User: The target is proteasome assembly chaperone 3 from Mucorales: MASTDEQVQFPLTNKQAACDIDGVHTEVLVTGFADKIFIVVTQFGRIGSLIRTTVDIAPHLATNPSSVPTTSQFLFGESSGPQSDLYMLYASSIAQAVAAMNPHEKRPILLGIALKPLDEMAEQRKVFNKVIDKVMACPVW

The starting antibody Fv, numbered sequentially along each chain, is: VH: QITLKESGPTLVKPTQTLTLTCTFSGFSVDDPLFAVSWIRQPPGKALEWLALIISNGTTANNPSLKSRLTVTKDTSKNQVVLTMTNMDPVDTATYYCARRVIMQIKTYWGQGTLVTVSS VL: DIQMTQSPSSLSTSVGDRVTITCRASQGIKKYLAWYQQKPGKAPKLLIYEASKLQSGVASRFSGSGSGTDFTFTISSLQPEDVATYFCQQFNNFSMTFGQGTKLEIK

A model of the two together, with the target as the first chain:
Amino acid sequence: MASTDEQVQFPLTNKQAACDIDGVHTEVLVTGFADKIFIVVTQFGRIGSLIRTTVDIAPHLATNPSSVPTTSQFLFGESSGPQSDLYMLYASSIAQAVAAMNPHEKRPILLGIALKPLDEMAEQRKVFNKVIDKVMACPVW
Amino acid sequence: QITLKESGPTLVKPTQTLTLTCTFSGFSVDDPLFAVSWIRQPPGKALEWLALIISNGTTANNPSLKSRLTVTKDTSKNQVVLTMTNMDPVDTATYYCARRVIMQIKTYWGQGTLVTVSS
Amino acid sequence: DIQMTQSPSSLSTSVGDRVTITCRASQGIKKYLAWYQQKPGKAPKLLIYEASKLQSGVASRFSGSGSGTDFTFTISSLQPEDVATYFCQQFNNFSMTFGQGTKLEIK
């Protein structure tokens, strides 16, 4: 039985997935640390922008955990412009989805994100929904 | 066809709270990729951005007006609401709501509503 | 806190003339700048987005260029219906700032 050896590894839980979204290779990596959740979503094989997101109130105390207020800040990468606004939406939406799945999750989320810019709303909405689904299929919360 | 319409009082007394509503048709305030901004323009002066709310409830306020502004959304009425406290005659302006598509730098404007602050 | 400095504040010129308006950002904004036309009593109308891309339905005499901090808006041949105030606008995350405007008149 490997129970004792696996306790040494509990602070570091990794899950990953890859898929093609409209022909674009997309990789998702989710790592649980003791004090944070690290998520990478990339279509370029690099982190791109790094965003730290926290929930403003404990989700189990919120009227609706799926819409809890969040606070996000860029740590690295481009922090201005329309693509950065989209990345903030990903960061806040992932935090809300995590809160909805586990209202007692307290760790801040670090999101590294690099996505192909898209001009069309229907394509962008499709990518947004698929990326969120892929991240939520890799729970460490 | 997407439309935006501002509604609310056209005359407000000093110190009162202004409440403006932006009503949308042709899209939902819960569409994940839309953002709604409030912008004002005093007569003869430049446009001033007031606040933003996105579909997931995240907001950003102009820091020079920070404590006076609240933006909320009402999904059941498909509306976004701006509340601005302690109105003053210098706040007289045309108030616009505007839809912004996140990741695009295009903004689609409502027709605007003039709010006069006077005794 | 990105400030947009627009010049000139007003411009009076003749039909058929080339018009040039500039905006300078206090820090780099890459190509994330738009140009608007506003006529009295109307909401701003988008002309140019991403510094140089022409909005659908906008006349080809309007153009934009620049990146980083220095941006230029051009009307290649002024028409009578172009009398308006023109604004630049930058995007920075959730905030937006506008240039002070350029009032364009015909002599």

Advisor: All structures and binding outcomes here are computed predictions, and none has been measured.

User: Would M to E at heavy-chain position 103 hurt the binder's grip on the target?

Advisor: Yes, it is predicted to weaken binding, so the starting design remains the parent. Heavy-chain M103 rests against target Q124, while the variant has no reliable pose. A negative charge may be unwelcome so near target D119 and E120.

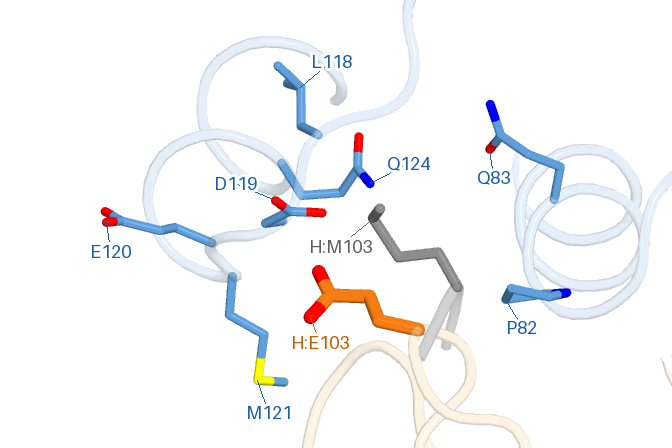
M to E at heavy-chain position 103 near target D119, E120 and Q124, with the old side chain gray, the new one orange and target residues blue. Each close-up shows one of several predicted models, with close polar atoms joined by dashes; the discussion ignores those that don't recur across predictions.

User: True or false: D to T at heavy-chain position 31, with F to G at light-chain position 94, makes a weaker binder.

Advisor: True, predicted binding is far weaker, and both edits are dropped. In the parent, heavy-chain D31 forms a salt bridge with target R125, and light-chain F94 packs against target M88. The variant lacks both the charge and the ring and cannot be placed confidently. Either loss could be responsible.

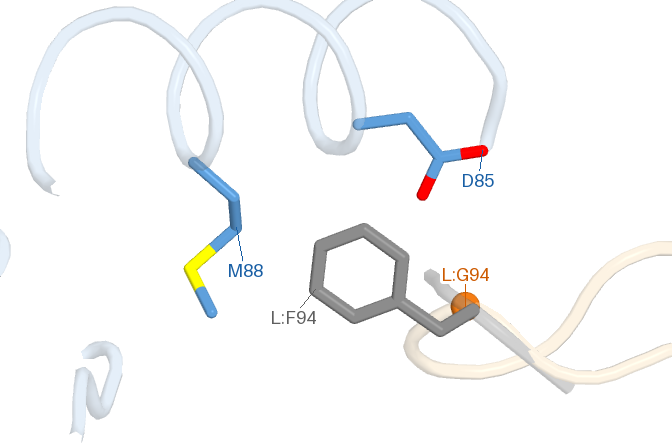
F to G at light-chain position 94 near target D85 and M88, with the variant laid onto the parent's pose.

User: For F to H at light-chain position 91, which way does binding move, if at all?

Advisor: Downward in the prediction, so the parent stays. Light-chain F91 has no consistent target contact and the variant's pose is uncertain, so contacts do not explain this. The more polar histidine might disturb packing within the antibody.

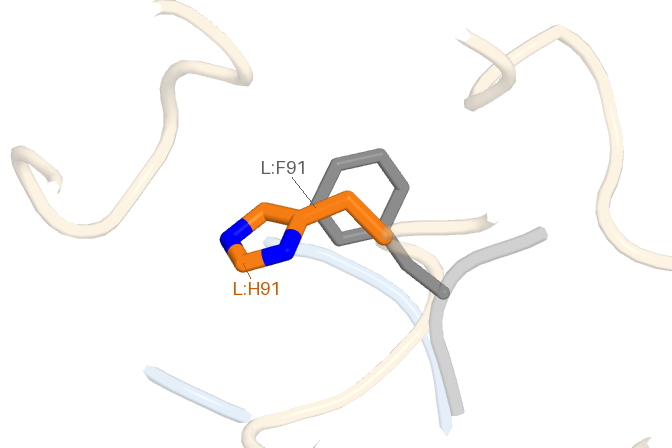
F to H at light-chain position 91, with no target residue close enough to draw.

User: Would N to A at heavy-chain position 56 loosen the binder's hold?

Advisor: Yes, predicted binding falls sharply, and the edit is rejected. Heavy-chain N56 hydrogen-bonds to target S92 and S93, and lies against target Q96 while bonding to it through the backbone. The variant has no dependable pose. Alanine's methyl group cannot hydrogen-bond, which probably leaves this polar stretch of helix poorly matched.

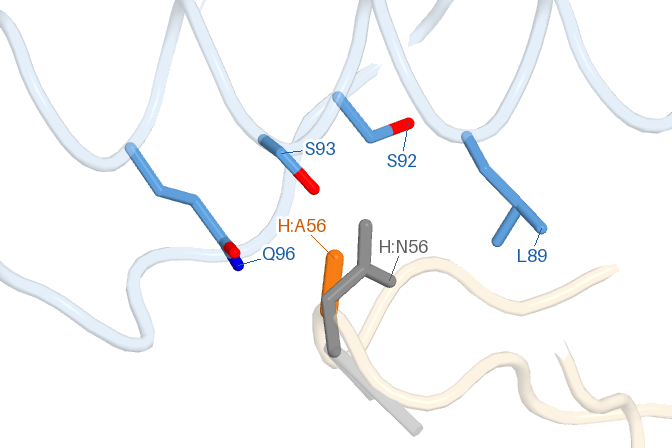
N to A at heavy-chain position 56 beside target L89, S92, S93 and Q96.

User: True or false: V to I at heavy-chain position 101 weakens binding.

Advisor: False, it is predicted to strengthen binding, and this variant becomes the parent. Heavy-chain V101 only grazes target M121, whereas isoleucine packs against it. The extra carbon seems to close a small hydrophobic gap while preserving valine's branched shape.

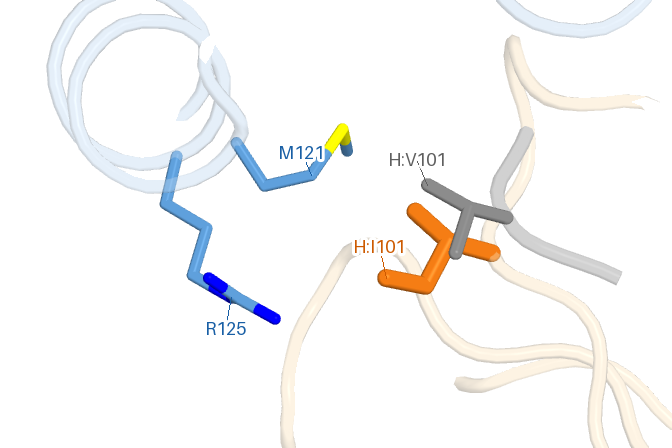
V to I at heavy-chain position 101 beside target M121 and R125.

User: What is the direction of any change with N to F at heavy-chain position 56?

Advisor: Steeply downward in the prediction, so asparagine stays. Phenylalanine cannot reproduce the hydrogen bonds to target S92 and S93, and no trustworthy pose emerges. Since small and large nonpolar residues both fare badly, lost polarity is a plausible common cause, though the ring may also crowd the site.

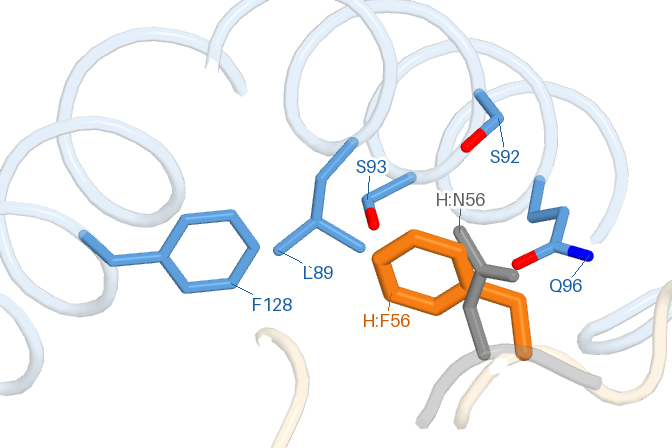
N to F at heavy-chain position 56 near target S92, S93 and Q96, with the variant laid onto the parent's pose.

User: Would F to V at heavy-chain position 34 hurt binding?

Advisor: No, it is expected to improve binding, and it is carried forward. Heavy-chain F34 makes no lasting target contact. Valine brushes target M121, and heavy-chain D31 now packs against that methionine. The smaller residue may help indirectly, by letting its loop settle against the target.

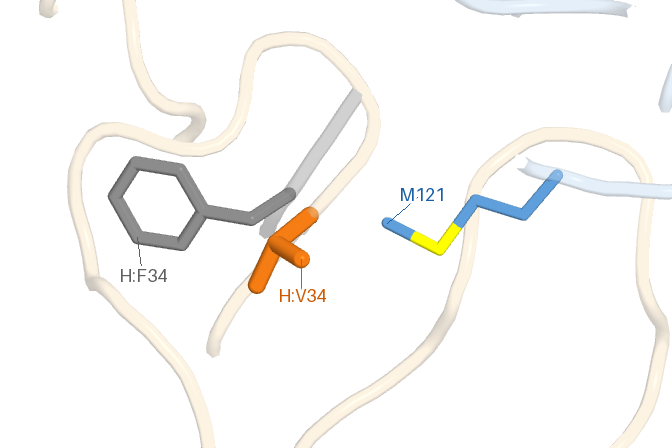
F to V at heavy-chain position 34 beside target M121.

User: True or false: I to A at heavy-chain position 54, with T to L at heavy-chain position 58, makes a weaker binder.

Advisor: False, modelled binding is stronger, and both edits join the parent. Heavy-chain residue 54 only skims target L89, before and after. Heavy-chain residue 58 trades faint contacts with target T70 and S92 for one with target M88, a reasonable partner for leucine. Heavy-chain L33 also gains packing against target F128, suggesting a subtle change in fit, but neither edit can be credited alone.

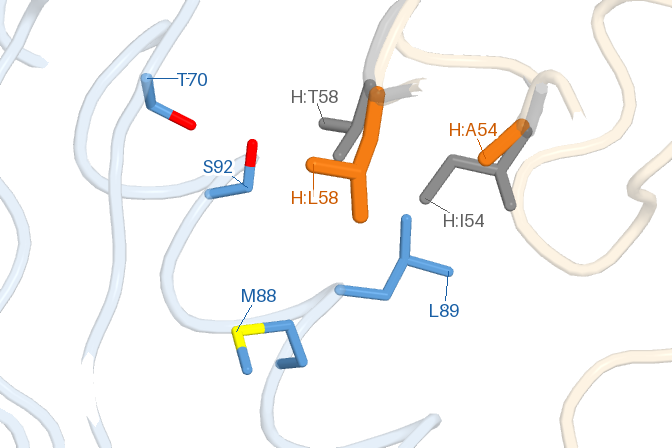
I to A at heavy-chain position 54 and T to L at heavy-chain position 58, near target T70, M88, L89 and S92.

User: Which way, if any, does binding go with D to G at heavy-chain position 31 and A to R at heavy-chain position 54?

Advisor: Far downward by prediction, so neither is kept. Glycine removes the side chain that pairs with target R125 and lies against target M121. Arginine brings bulk and charge where alanine lightly touches the hydrophobic target L89. Either could be harmful, and the variant has no reliable pose to inspect.

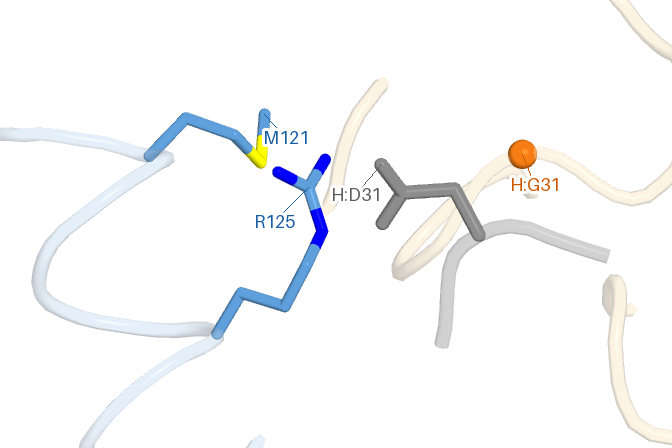
D to G at heavy-chain position 31 near target M121 and R125.

User: Would F to Y at light-chain position 94 hurt the grip?

Advisor: No, binding is predicted to hold steady, and the parent is retained. Both rings pack against target D85 and M88. Tyrosine also hydrogen-bonds to the backbone of target D85, but that may only repay the cost of taking its hydroxyl out of water.

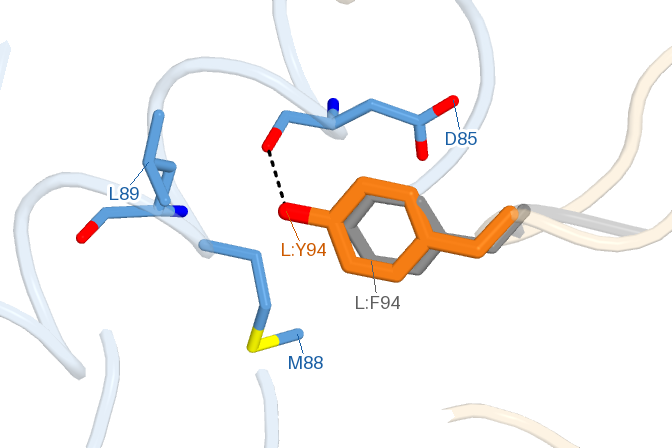
F to Y at light-chain position 94 beside target D85, M88 and L89.

User: True or false: A to I at heavy-chain position 35 weakens binding.

Advisor: True, computed binding is much weaker, so alanine stays. Heavy-chain A35 has no regular target contact, and the variant cannot be positioned with confidence, so the contacts offer no explanation. A larger, branched side chain may not fit inside the antibody at the base of this loop.

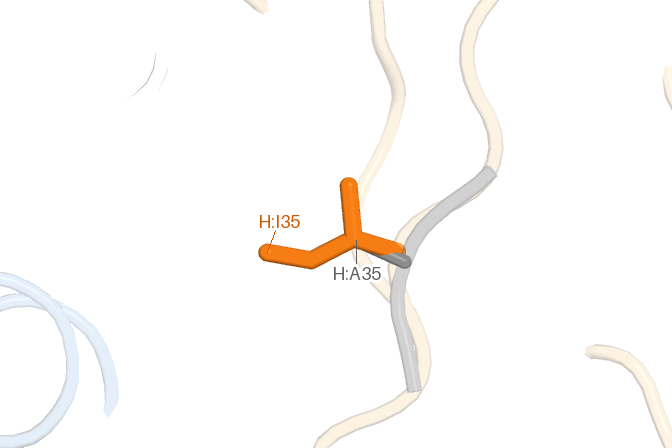
A to I at heavy-chain position 35, with no target residue near enough to show.

User: For M to G at heavy-chain position 103, what is the direction of any change?

Advisor: Upward: predicted binding improves, making this the parent. Methionine's packing against target M121 and Q124 gives way to a hydrogen bond between the backbones of heavy-chain G103 and target P82. Heavy-chain I102 gains packing against target L89, and light-chain K53 forms a salt bridge with target D119, although light-chain E50 also comes near that like charge.

Glycine's small size and flexibility may let the loop seat more closely. Glutamate offers neither advantage and adds a charge, which could explain the opposite outcomes.

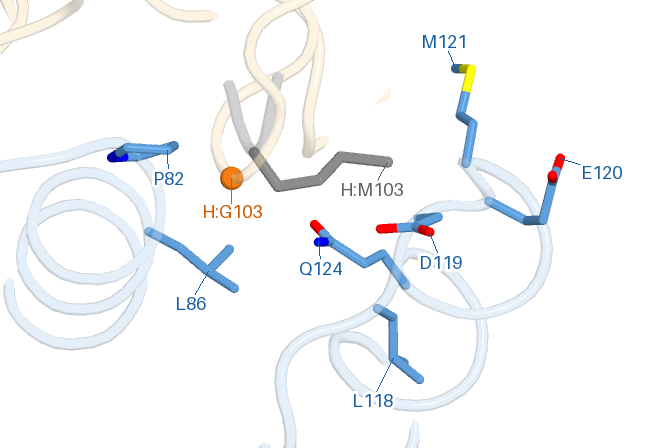
M to G at heavy-chain position 103 near target P82, D119, M121 and Q124.

User: Would D to R at heavy-chain position 31, with P to E at heavy-chain position 32, hurt binding?

Advisor: Yes, the pair is expected to weaken it and is set aside. Heavy-chain E32 takes over the packing against target M121 and the salt bridge with target R125, while heavy-chain R31 merely grazes that arginine. Proline's contact with target F128 disappears, as does the bridge from light-chain K53 to target D119, though heavy-chain L33 gains contact with target L89. Relocating the acid apparently does not offset those losses and the added positive charge.

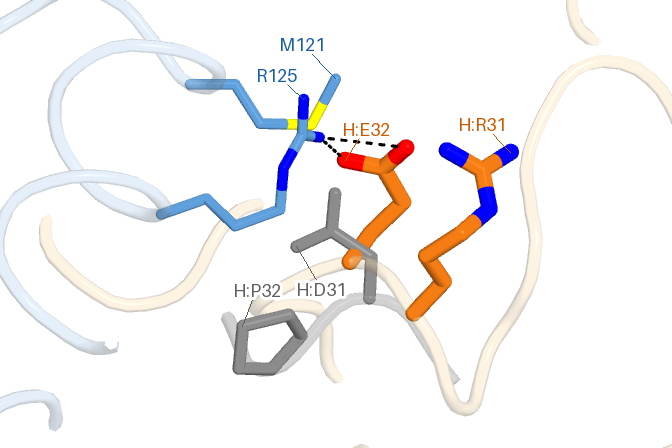
D to R at heavy-chain position 31 and P to E at heavy-chain position 32 near target M121 and R125, with the parent laid onto the variant's pose.

User: True or false: P to A at heavy-chain position 32 makes a weaker binder.

Advisor: False, predicted binding barely shifts, and the parent stands. Proline's packing against target F128 is replaced by a hydrogen bond from alanine's backbone to target R125. That arginine loses its salt bridge with heavy-chain D31 and has the like-charged heavy-chain R99 nearby. Meanwhile, heavy-chain L33 reaches target L86, and light-chain F91 bonds backbone to backbone with target G81. The gains and losses appear to cancel.

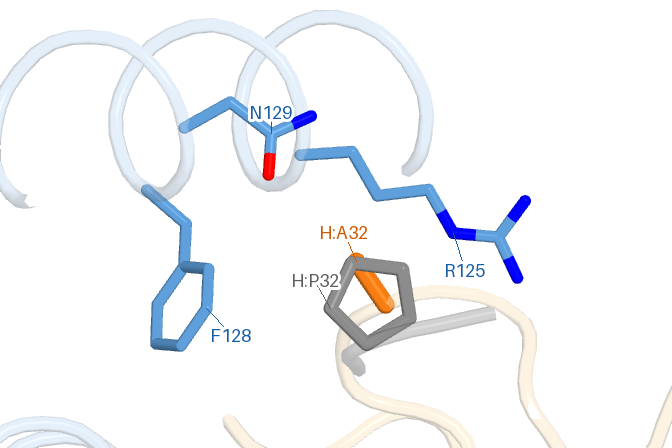
P to A at heavy-chain position 32 beside target R125, F128 and N129.

User: How does binding move, if at all, with N to Q at heavy-chain position 56 and K to N at light-chain position 53?

Advisor: It shows no clear predicted change, so neither edit is adopted. Glutamine gives up the hydrogen bonds to target S92, S93 and Q96 and just brushes target S67. Light-chain N53 loses the bridge to target D119, and heavy-chain L33 leaves target F128.

In return, heavy-chain G57 bonds backbone to backbone with target T70, light-chain Y32 packs against target S80, and light-chain E50 no longer sits close to target D119. A shifted pose may compensate, so the asparagine's bonds seem replaceable in this combination.

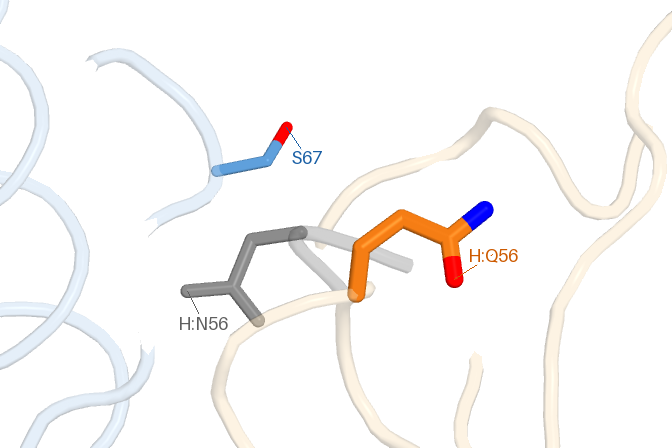
N to Q at heavy-chain position 56 near target S67, with the parent laid onto the variant's pose.

User: Would Q to G at heavy-chain position 104 weaken the hold?

Advisor: No, modelled binding stays about level, and the parent is unchanged. Glutamine hydrogen-bonds to the backbone of target D119, while glycine only skims target P82. That bond may contribute little, or added flexibility may make up for it.

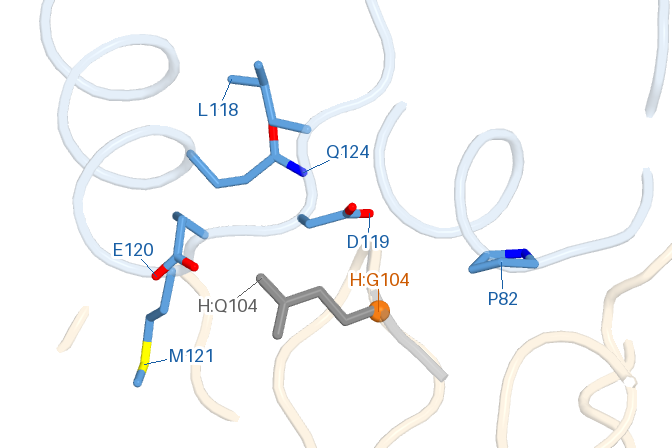
Q to G at heavy-chain position 104 near target P82, D119 and M121.

User: Which design ranks best overall?

Advisor: The current parent, which has a confidently modelled interface and is predicted to bind far better than the start: VH: QITLKESGPTLVKPTQTLTLTCTFSGFSVDDPLVAVSWIRQPPGKALEWLALIASNGLTANNPSLKSRLTVTKDTSKNQVVLTMTNMDPVDTATYYCARRIIGQIKTYWGQGTLVTVSS VL: DIQMTQSPSSLSTSVGDRVTITCRASQGIKKYLAWYQQKPGKAPKLLIYEASKLQSGVASRFSGSGSGTDFTFTISSLQPEDVATYFCQQFNNFSMTFGQGTKLEIK

Its edits are all in the heavy chain: F to V at position 34, I to A at position 54, T to L at position 58, V to I at position 101 and M to G at position 103.

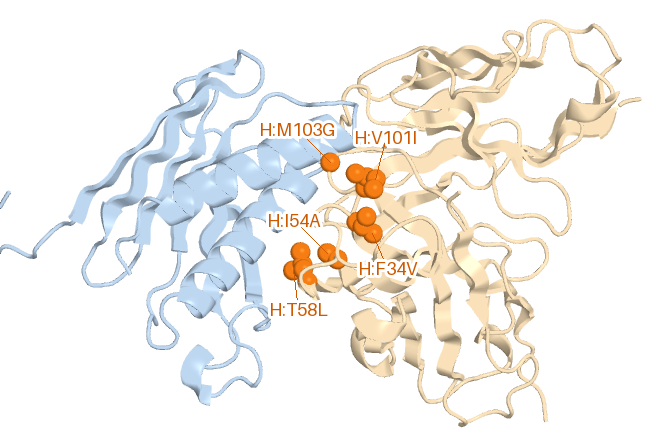
The whole final complex, with the target pale blue, the binder pale orange and side chains that differ from the start as orange spheres.

User: What does this target want from a binder?

Advisor: The predictions favor close hydrophobic packing along its helices. Heavy-chain I101 meets target M121, heavy-chain I102 covers target L86 and L89, and heavy-chain L33 lies against target Q124, R125 and F128. At light-chain position 94, either phenylalanine or tyrosine suits target D85 and M88.

Around that packing, they favor a polar residue at heavy-chain position 56, where asparagine matches target S92, S93 and Q96. Charges pair heavy-chain D31 with target R125, heavy-chain R100 with target D85, light-chain K30 with target E78, and light-chain K53 with target D119. No variant isolates those bridges, and the first and last can be lost without predicted cost when other contacts form.

Size matters too: the predictions favor glycine at heavy-chain position 103, valine at 34 and alanine at 35, with heavy-chain A54 and L58 supported as a pair. They argue against alanine or phenylalanine at heavy-chain position 56, glutamate at 103, isoleucine at 35, and histidine at light-chain position 91. Replacing heavy-chain D31 also looks risky, though that evidence comes only from paired edits.